The target is an OsmC-like protein from Batrachochytrium dendrobatidis.

Target sequence: MATILRSSVLISILGCCSLKRLLKGGAKSNPEQLFAAGYSACFLGALHLVAGKAKITLPASTTVNGHVHIGRHDGSLLLEVELKVYAPDVDKTKLMELVESAHKVCPYSLATRGNVKVHLQSYSHKM

Starting minibinder sequence: GPNFPKLYENPRSLSFELRMADGRVTAKVSGDGLSPKLKEALKNYAEYAGMFHYIAFNPEKYKDPDRELAFYRRKAEEAEERVLELMNQ

All structures and outcomes here are computed predictions, not experimental measurements.

## Round 1

How do the binder swaps Glu9 to Gly, Phe16 to Ser, Met20 to Asn and Ala56 to Ile rate for affinity?

Prediction: Negative, most likely. No reliable binding pose emerges. Phe16 originally covers the target's Ala36 and Ala37, and Met20 meets its His48. Smaller polar replacements may give up nonpolar contact, but no single swap can be blamed.

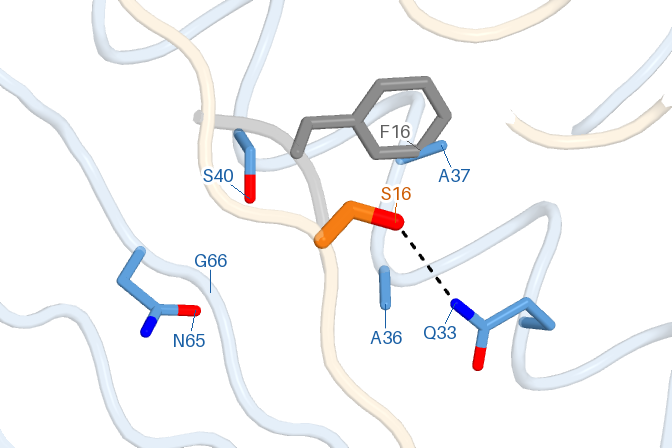
Phe16 to Ser near Ala36 and Ala37, with the old side chain gray, the new one orange and target residues blue. In every panel, a dashed line is a polar contact in that particular model; the text goes by what most predictions agree on, which may be fewer bonds.

## Round 2

Do Glu9 to Asp, Phe16 to Trp, Tyr54 to Arg and Leu86 to Val improve affinity?

Prediction: No, poorer affinity. The model cannot place this variant with confidence. Tryptophan might crowd the target's Ala36 and Ala37, and arginine replaces a ring that rests against its His48, but neither effect is isolated.

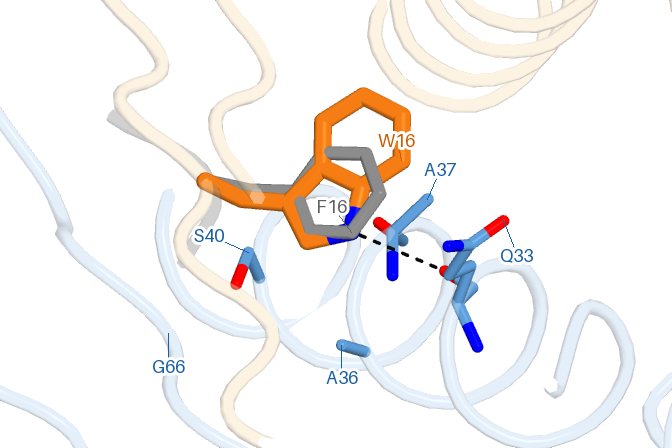
Phe16 to Trp beside the target's Ala36, Ala37 and Ser40.

## Round 3

Is the binder worse after Glu9 to Leu, Leu42 to Asp, His53 to Tyr and Asn58 to Tyr?

Prediction: Yes, it binds far worse. There is no trustworthy pose to inspect. Possible costs include a charge where Leu42 touches the target's Gln33, and extra bulk where His53 meets its Ala41 and Cys42.

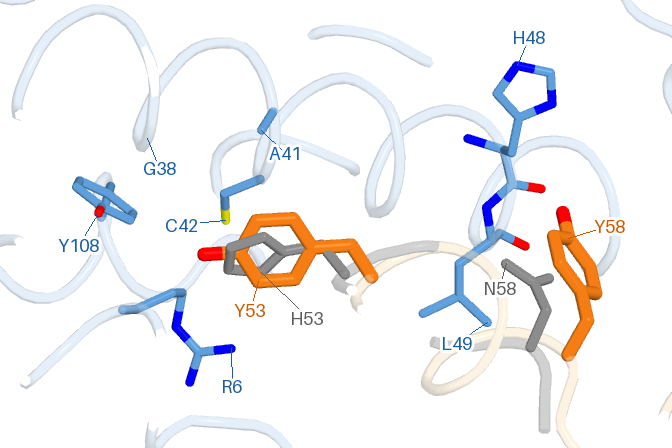
His53 to Tyr and Asn58 to Tyr, laid onto the earlier pose near the target's Ala41, Cys42 and His48.

## Round 4

What do Tyr8 to Leu, Phe16 to Asn, Leu18 to His and Asn58 to Leu do for affinity?

Prediction: Strongly negative, most likely. The pose is again uncertain. Tyr8 normally lies across the target's Gly71, His73, Leu78 and Glu80, and Leu18 against its Ser40, Ala41 and Leu44. Polar histidine may suit that largely nonpolar second patch poorly. The starting sequence remains the working design.

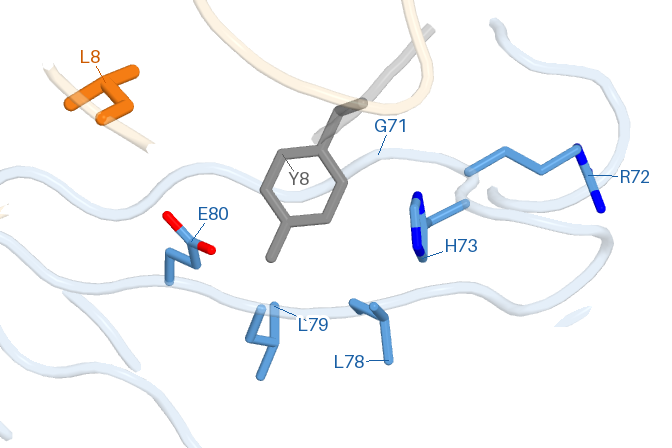
Tyr8 to Leu, laid onto the earlier pose near the target's Gly71, His73 and Leu78.

## Round 5

Does Tyr8 to Trp give better affinity than the working design has?

Prediction: No, about equal affinity. The pose shifts, and tryptophan meets the target's Ile70, Gly71 and Glu80. It loses tyrosine's contacts with His73 and Leu78 and its hydrogen bond to the Leu79 backbone. The exchange seems even, and Tyr8 stays.

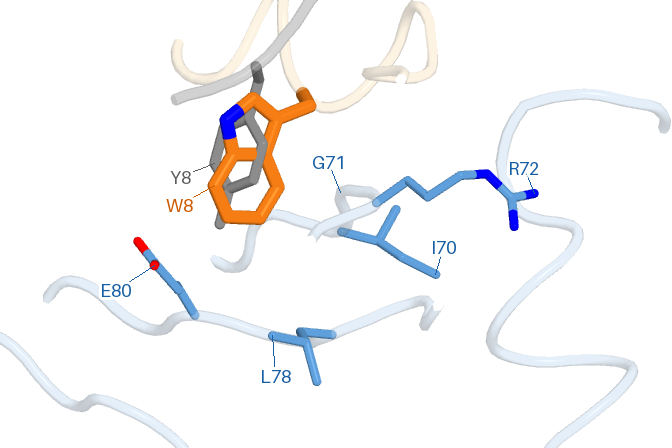
Tyr8 to Trp near the target's Ile70, Gly71 and Glu80, with the old binder laid onto the new pose.

## Round 6

Does Ser15 to Gly make this a worse binder?

Prediction: No, it binds about the same. Serine leans on the target's His67, while glycine only grazes it and Gly66. That side chain apparently contributes little here. The swap is not kept.

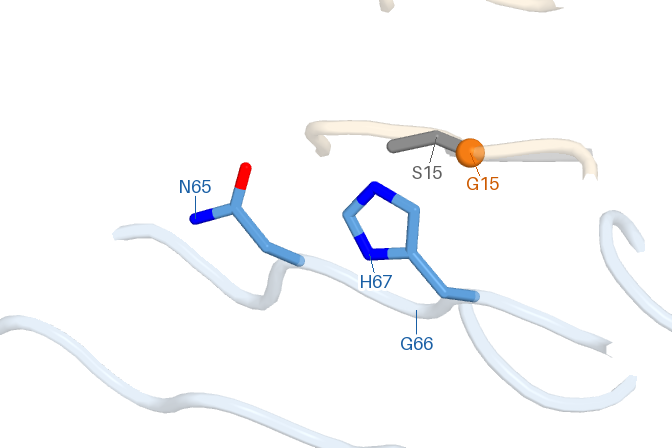
Ser15 to Gly opposite the target's Asn65, Gly66 and His67.

## Round 7

How do Leu14 to Val, Phe16 to Val, Arg19 to Gln and Gly33 to Asn rate for affinity?

Prediction: Strongly positive, most likely. In a shifted pose, both valines preserve the backbone hydrogen bonds that pair the binder's first strand with the target's Val68 and Gly66. Val14 adds contact with the target's Glu32. Val16 still covers Ala36 and Ala37, and now touches Ser40 and hydrogen-bonds to it through the backbone. Valine favors strands, and its compactness may let this one seat more closely.

Gln19 forms a hydrogen bond to the target's Ala60 backbone, where arginine only made contact. The binder's Asn33 bonds to the target's Asn30 and, through its backbone, Gln33. The credit is shared, and all four swaps enter the working design.

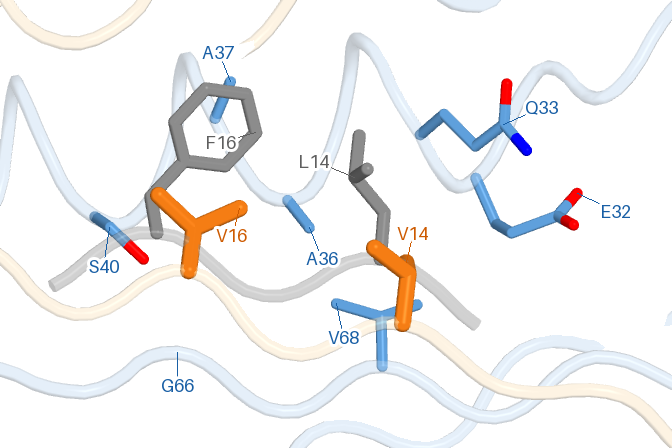
Phe16 to Val and Leu14 to Val beside the target's Glu32, Gln33, Ala36, Ala37 and Ser40.

## Round 8

Does Tyr8 to Trp improve affinity in this new setting?

Prediction: No, about equal affinity. The larger ring adds the target's His69, Ile70, Leu79 and Glu80, but the binder's Phe4 lets go of Ile70 and Gly71. The two rings may simply be trading surface. Tyr8 stays.

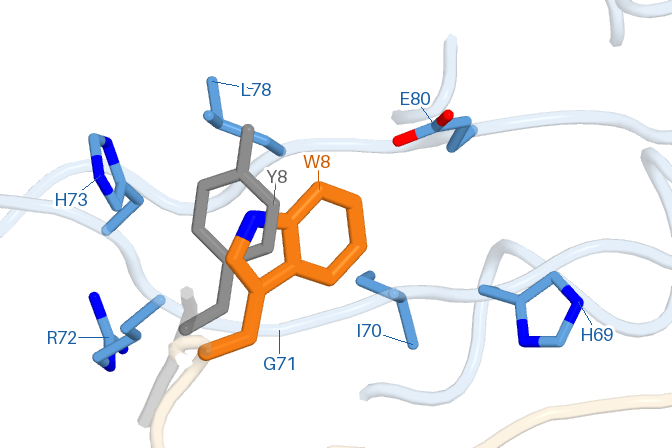
Tyr8 to Trp among the target's His69, Ile70, Leu78 and Glu80.

## Round 9

Is the binder worse after its Asn33 to Ser swap?

Prediction: Yes, it binds worse. The shorter serine retains the backbone bond to the target's Gln33 but loses the hydrogen bond to Asn30. The binder's Ser13 also loses its bond to the target's His67. Either loss could contribute, and Asn33 stays.

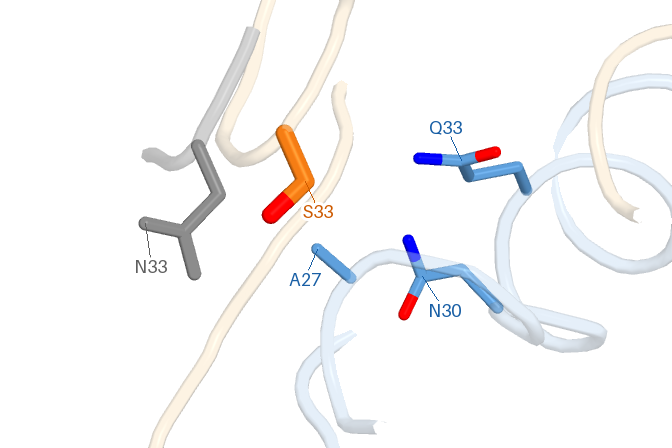
Asn33 to Ser near the target's Ala27, Asn30 and Gln33.

## Round 10

Is Leu7 to His positive, negative or null for affinity?

Prediction: Positive, most likely. The contacts do not explain why. This loop position goes from brushing the target's His73 to brushing Arg72. The binder's Arg12 and Asn33 even lose their hydrogen bonds to the target's Asn30, so those bonds appear dispensable. His7 joins the working design.

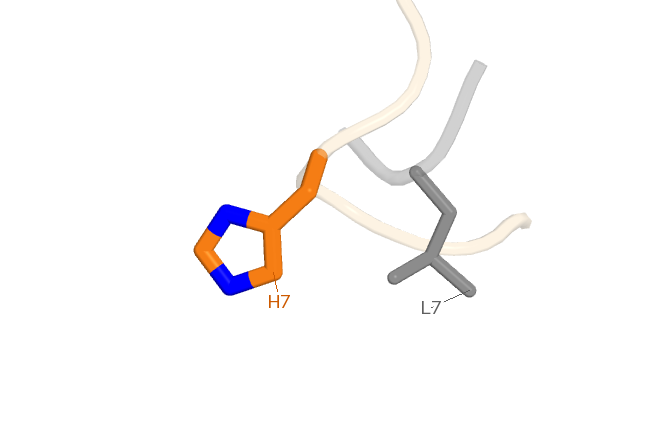
Leu7 to His, with no target residue close enough to draw.

## Round 11

Does Asn58 to Phe give better affinity?

Prediction: No, poorer affinity. Asparagine skims the target's Gly45, His48 and Leu49, while phenylalanine settles against His48. Firmer contact brings no benefit, perhaps because this binder loop prefers a small polar residue. That would fit rounds 3 and 4 too. Asn58 stays.

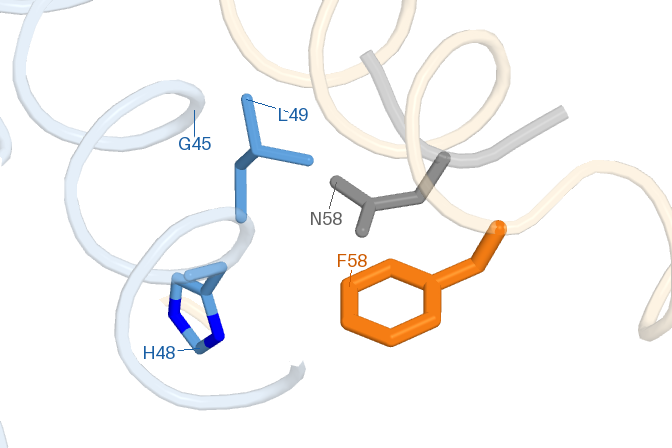
Asn58 to Phe beside the target's Gly45, His48 and Leu49.

## Round 12

Is the binder worse after Val16 to Asn, Ala49 to Met, His53 to Met and Tyr54 to Thr?

Prediction: No, it binds about the same. Asn16 preserves the backbone bonds but loses side-chain contact with the target's Ala36 and Ser40, and Thr54 gives up His48. Met49 gains a hold on the target's Ala41, while Met53 maintains contact with Ala41 and Cys42. Gains may offset losses, and none of the swaps is kept.

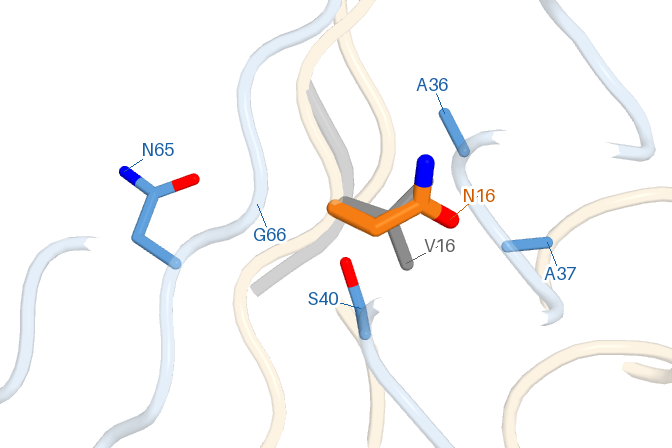
Val16 to Asn near the target's Ala36, Ala37, Ser40 and Gly66.

## Round 13

How does the binder's Ser30 to Ala swap rate for affinity?

Prediction: Null, most likely. Neither residue makes lasting contact with the target from this spot on the second strand, so little change is unsurprising. Ser30 stays.

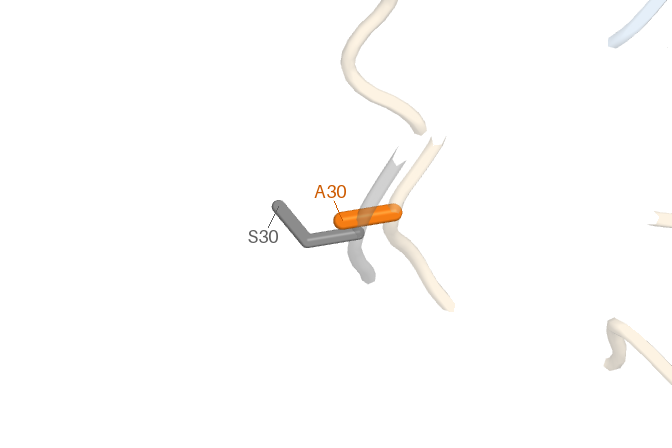
Ser30 to Ala, with no target residue near enough to show.

## Round 14

Does Gln19 to Tyr improve on the working design's affinity?

Prediction: No, much poorer affinity. Tyrosine still touches the target's Thr63 but loses Ser61 and the hydrogen bond to the Ala60 backbone. The binder's neighboring Leu18 and Met20 also release the target's Leu44 and His48. The stiff ring seems to unseat this end of the strand, so Gln19 stays.

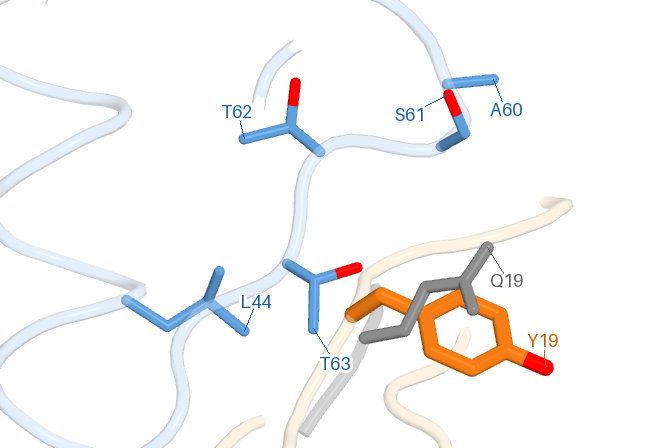
Gln19 to Tyr near the target's Leu44, Ala60, Ser61 and Thr63.

## Round 15

Is the binder worse after Val16 to Thr, Asn33 to Leu, Leu38 to Gln and Asp66 to Asn?

Prediction: Yes, it binds worse. Thr16 retains most of valine's contacts, and positions 38 and 66 have little or none either way. Leu33 loses the backbone bond to the target's Gln33, and the binder's Ser13 again loses its bond to the target's His67. The echo of round 9 makes position 33 a suspect, though it is not isolated here. All four swaps are dropped.

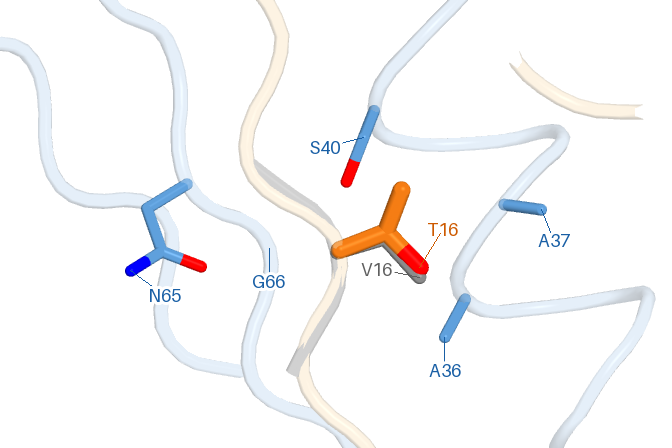
Val16 to Thr near the target's Ala36, Ala37 and Ser40.

## Round 16

What do Tyr8 to Phe, Glu17 to Asp, Tyr45 to Phe and His53 to Ser do for affinity?

Prediction: Null, most likely. Both phenylalanines preserve the tyrosine contacts, suggesting that the hydroxyls matter little. Asp17 gives up the target's Thr63 but hydrogen-bonds to Asn65. Ser53 replaces histidine's contact with hydrogen bonds to the backbone of the target's Ala41 and Cys42. The working design is unchanged.

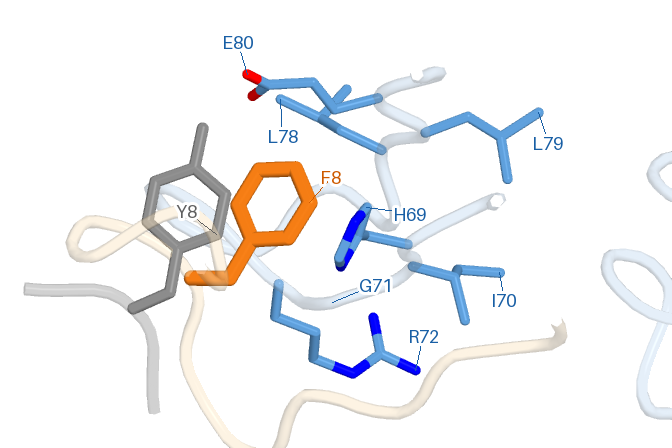
Tyr8 to Phe near the target's Ile70, Gly71 and Leu78.

## Round 17

With His7 next door, does Tyr8 to Trp give better affinity?

Prediction: No, about equal affinity. Tryptophan again extends over the target's His69, Ile70, Leu79 and Glu80, this time with no loss from the binder's Phe4. Even so, the wider footprint brings no predicted advantage, and Tyr8 stays.

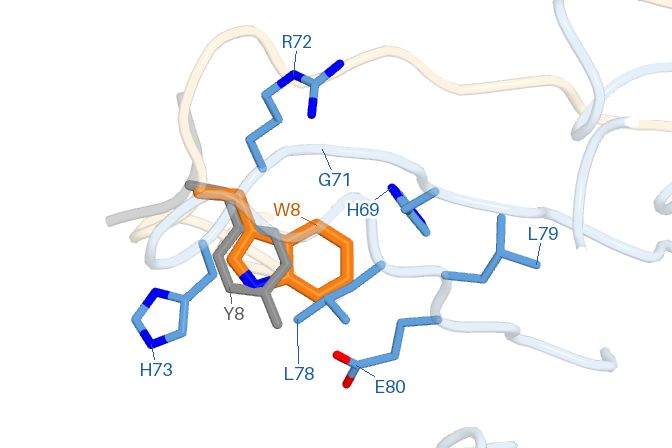
Tyr8 to Trp beside the target's His69, Gly71, Leu78 and Glu80.

## What the predictions favor

The best design is the one from round 10, carrying Leu7 to His, Leu14 to Val, Phe16 to Val, Arg19 to Gln and Gly33 to Asn. It has a confidently modelled interface and is predicted to bind far better than the start.

Final sequence: GPNFPKHYENPRSVSVELQMADGRVTAKVSGDNLSPKLKEALKNYAEYAGMFHYIAFNPEKYKDPDRELAFYRRKAEEAEERVLELMNQ

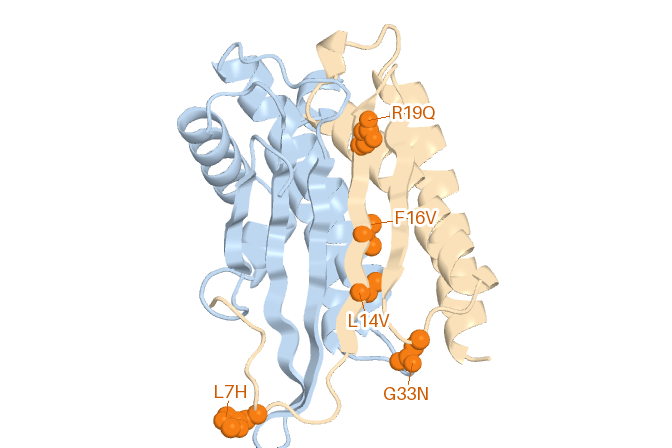
The final complex, with the target pale blue, the binder pale orange and side chains that differ from the start as orange spheres.

The predictions favor a binder strand whose residues 12, 14, 16 and 18 pair backbone to backbone with the target's Ile70, Val68, Gly66 and Val64. Compact valines suit positions 14 and 16, though they were introduced only as part of a group. Leu18 covers the target's Ala41 and Leu44, and Arg12 forms a salt bridge with its Glu32. Flexible, polar glutamine suits position 19, beside the target's Ala60 backbone.

Around that strand, the binder does best with asparagine at 33 and, for unclear reasons, histidine at 7. Aromatic rings at 8 and 45 lie against the target's Leu78 and Leu34 respectively, with some latitude in which ring is used. Position 53, facing the target's Ala41 and Cys42, appears to accept histidine, methionine or serine alongside other swaps.

The predictions argue against tyrosine at 19, phenylalanine at 58 and serine at 33, and offer no reward for enlarging the ring at 8.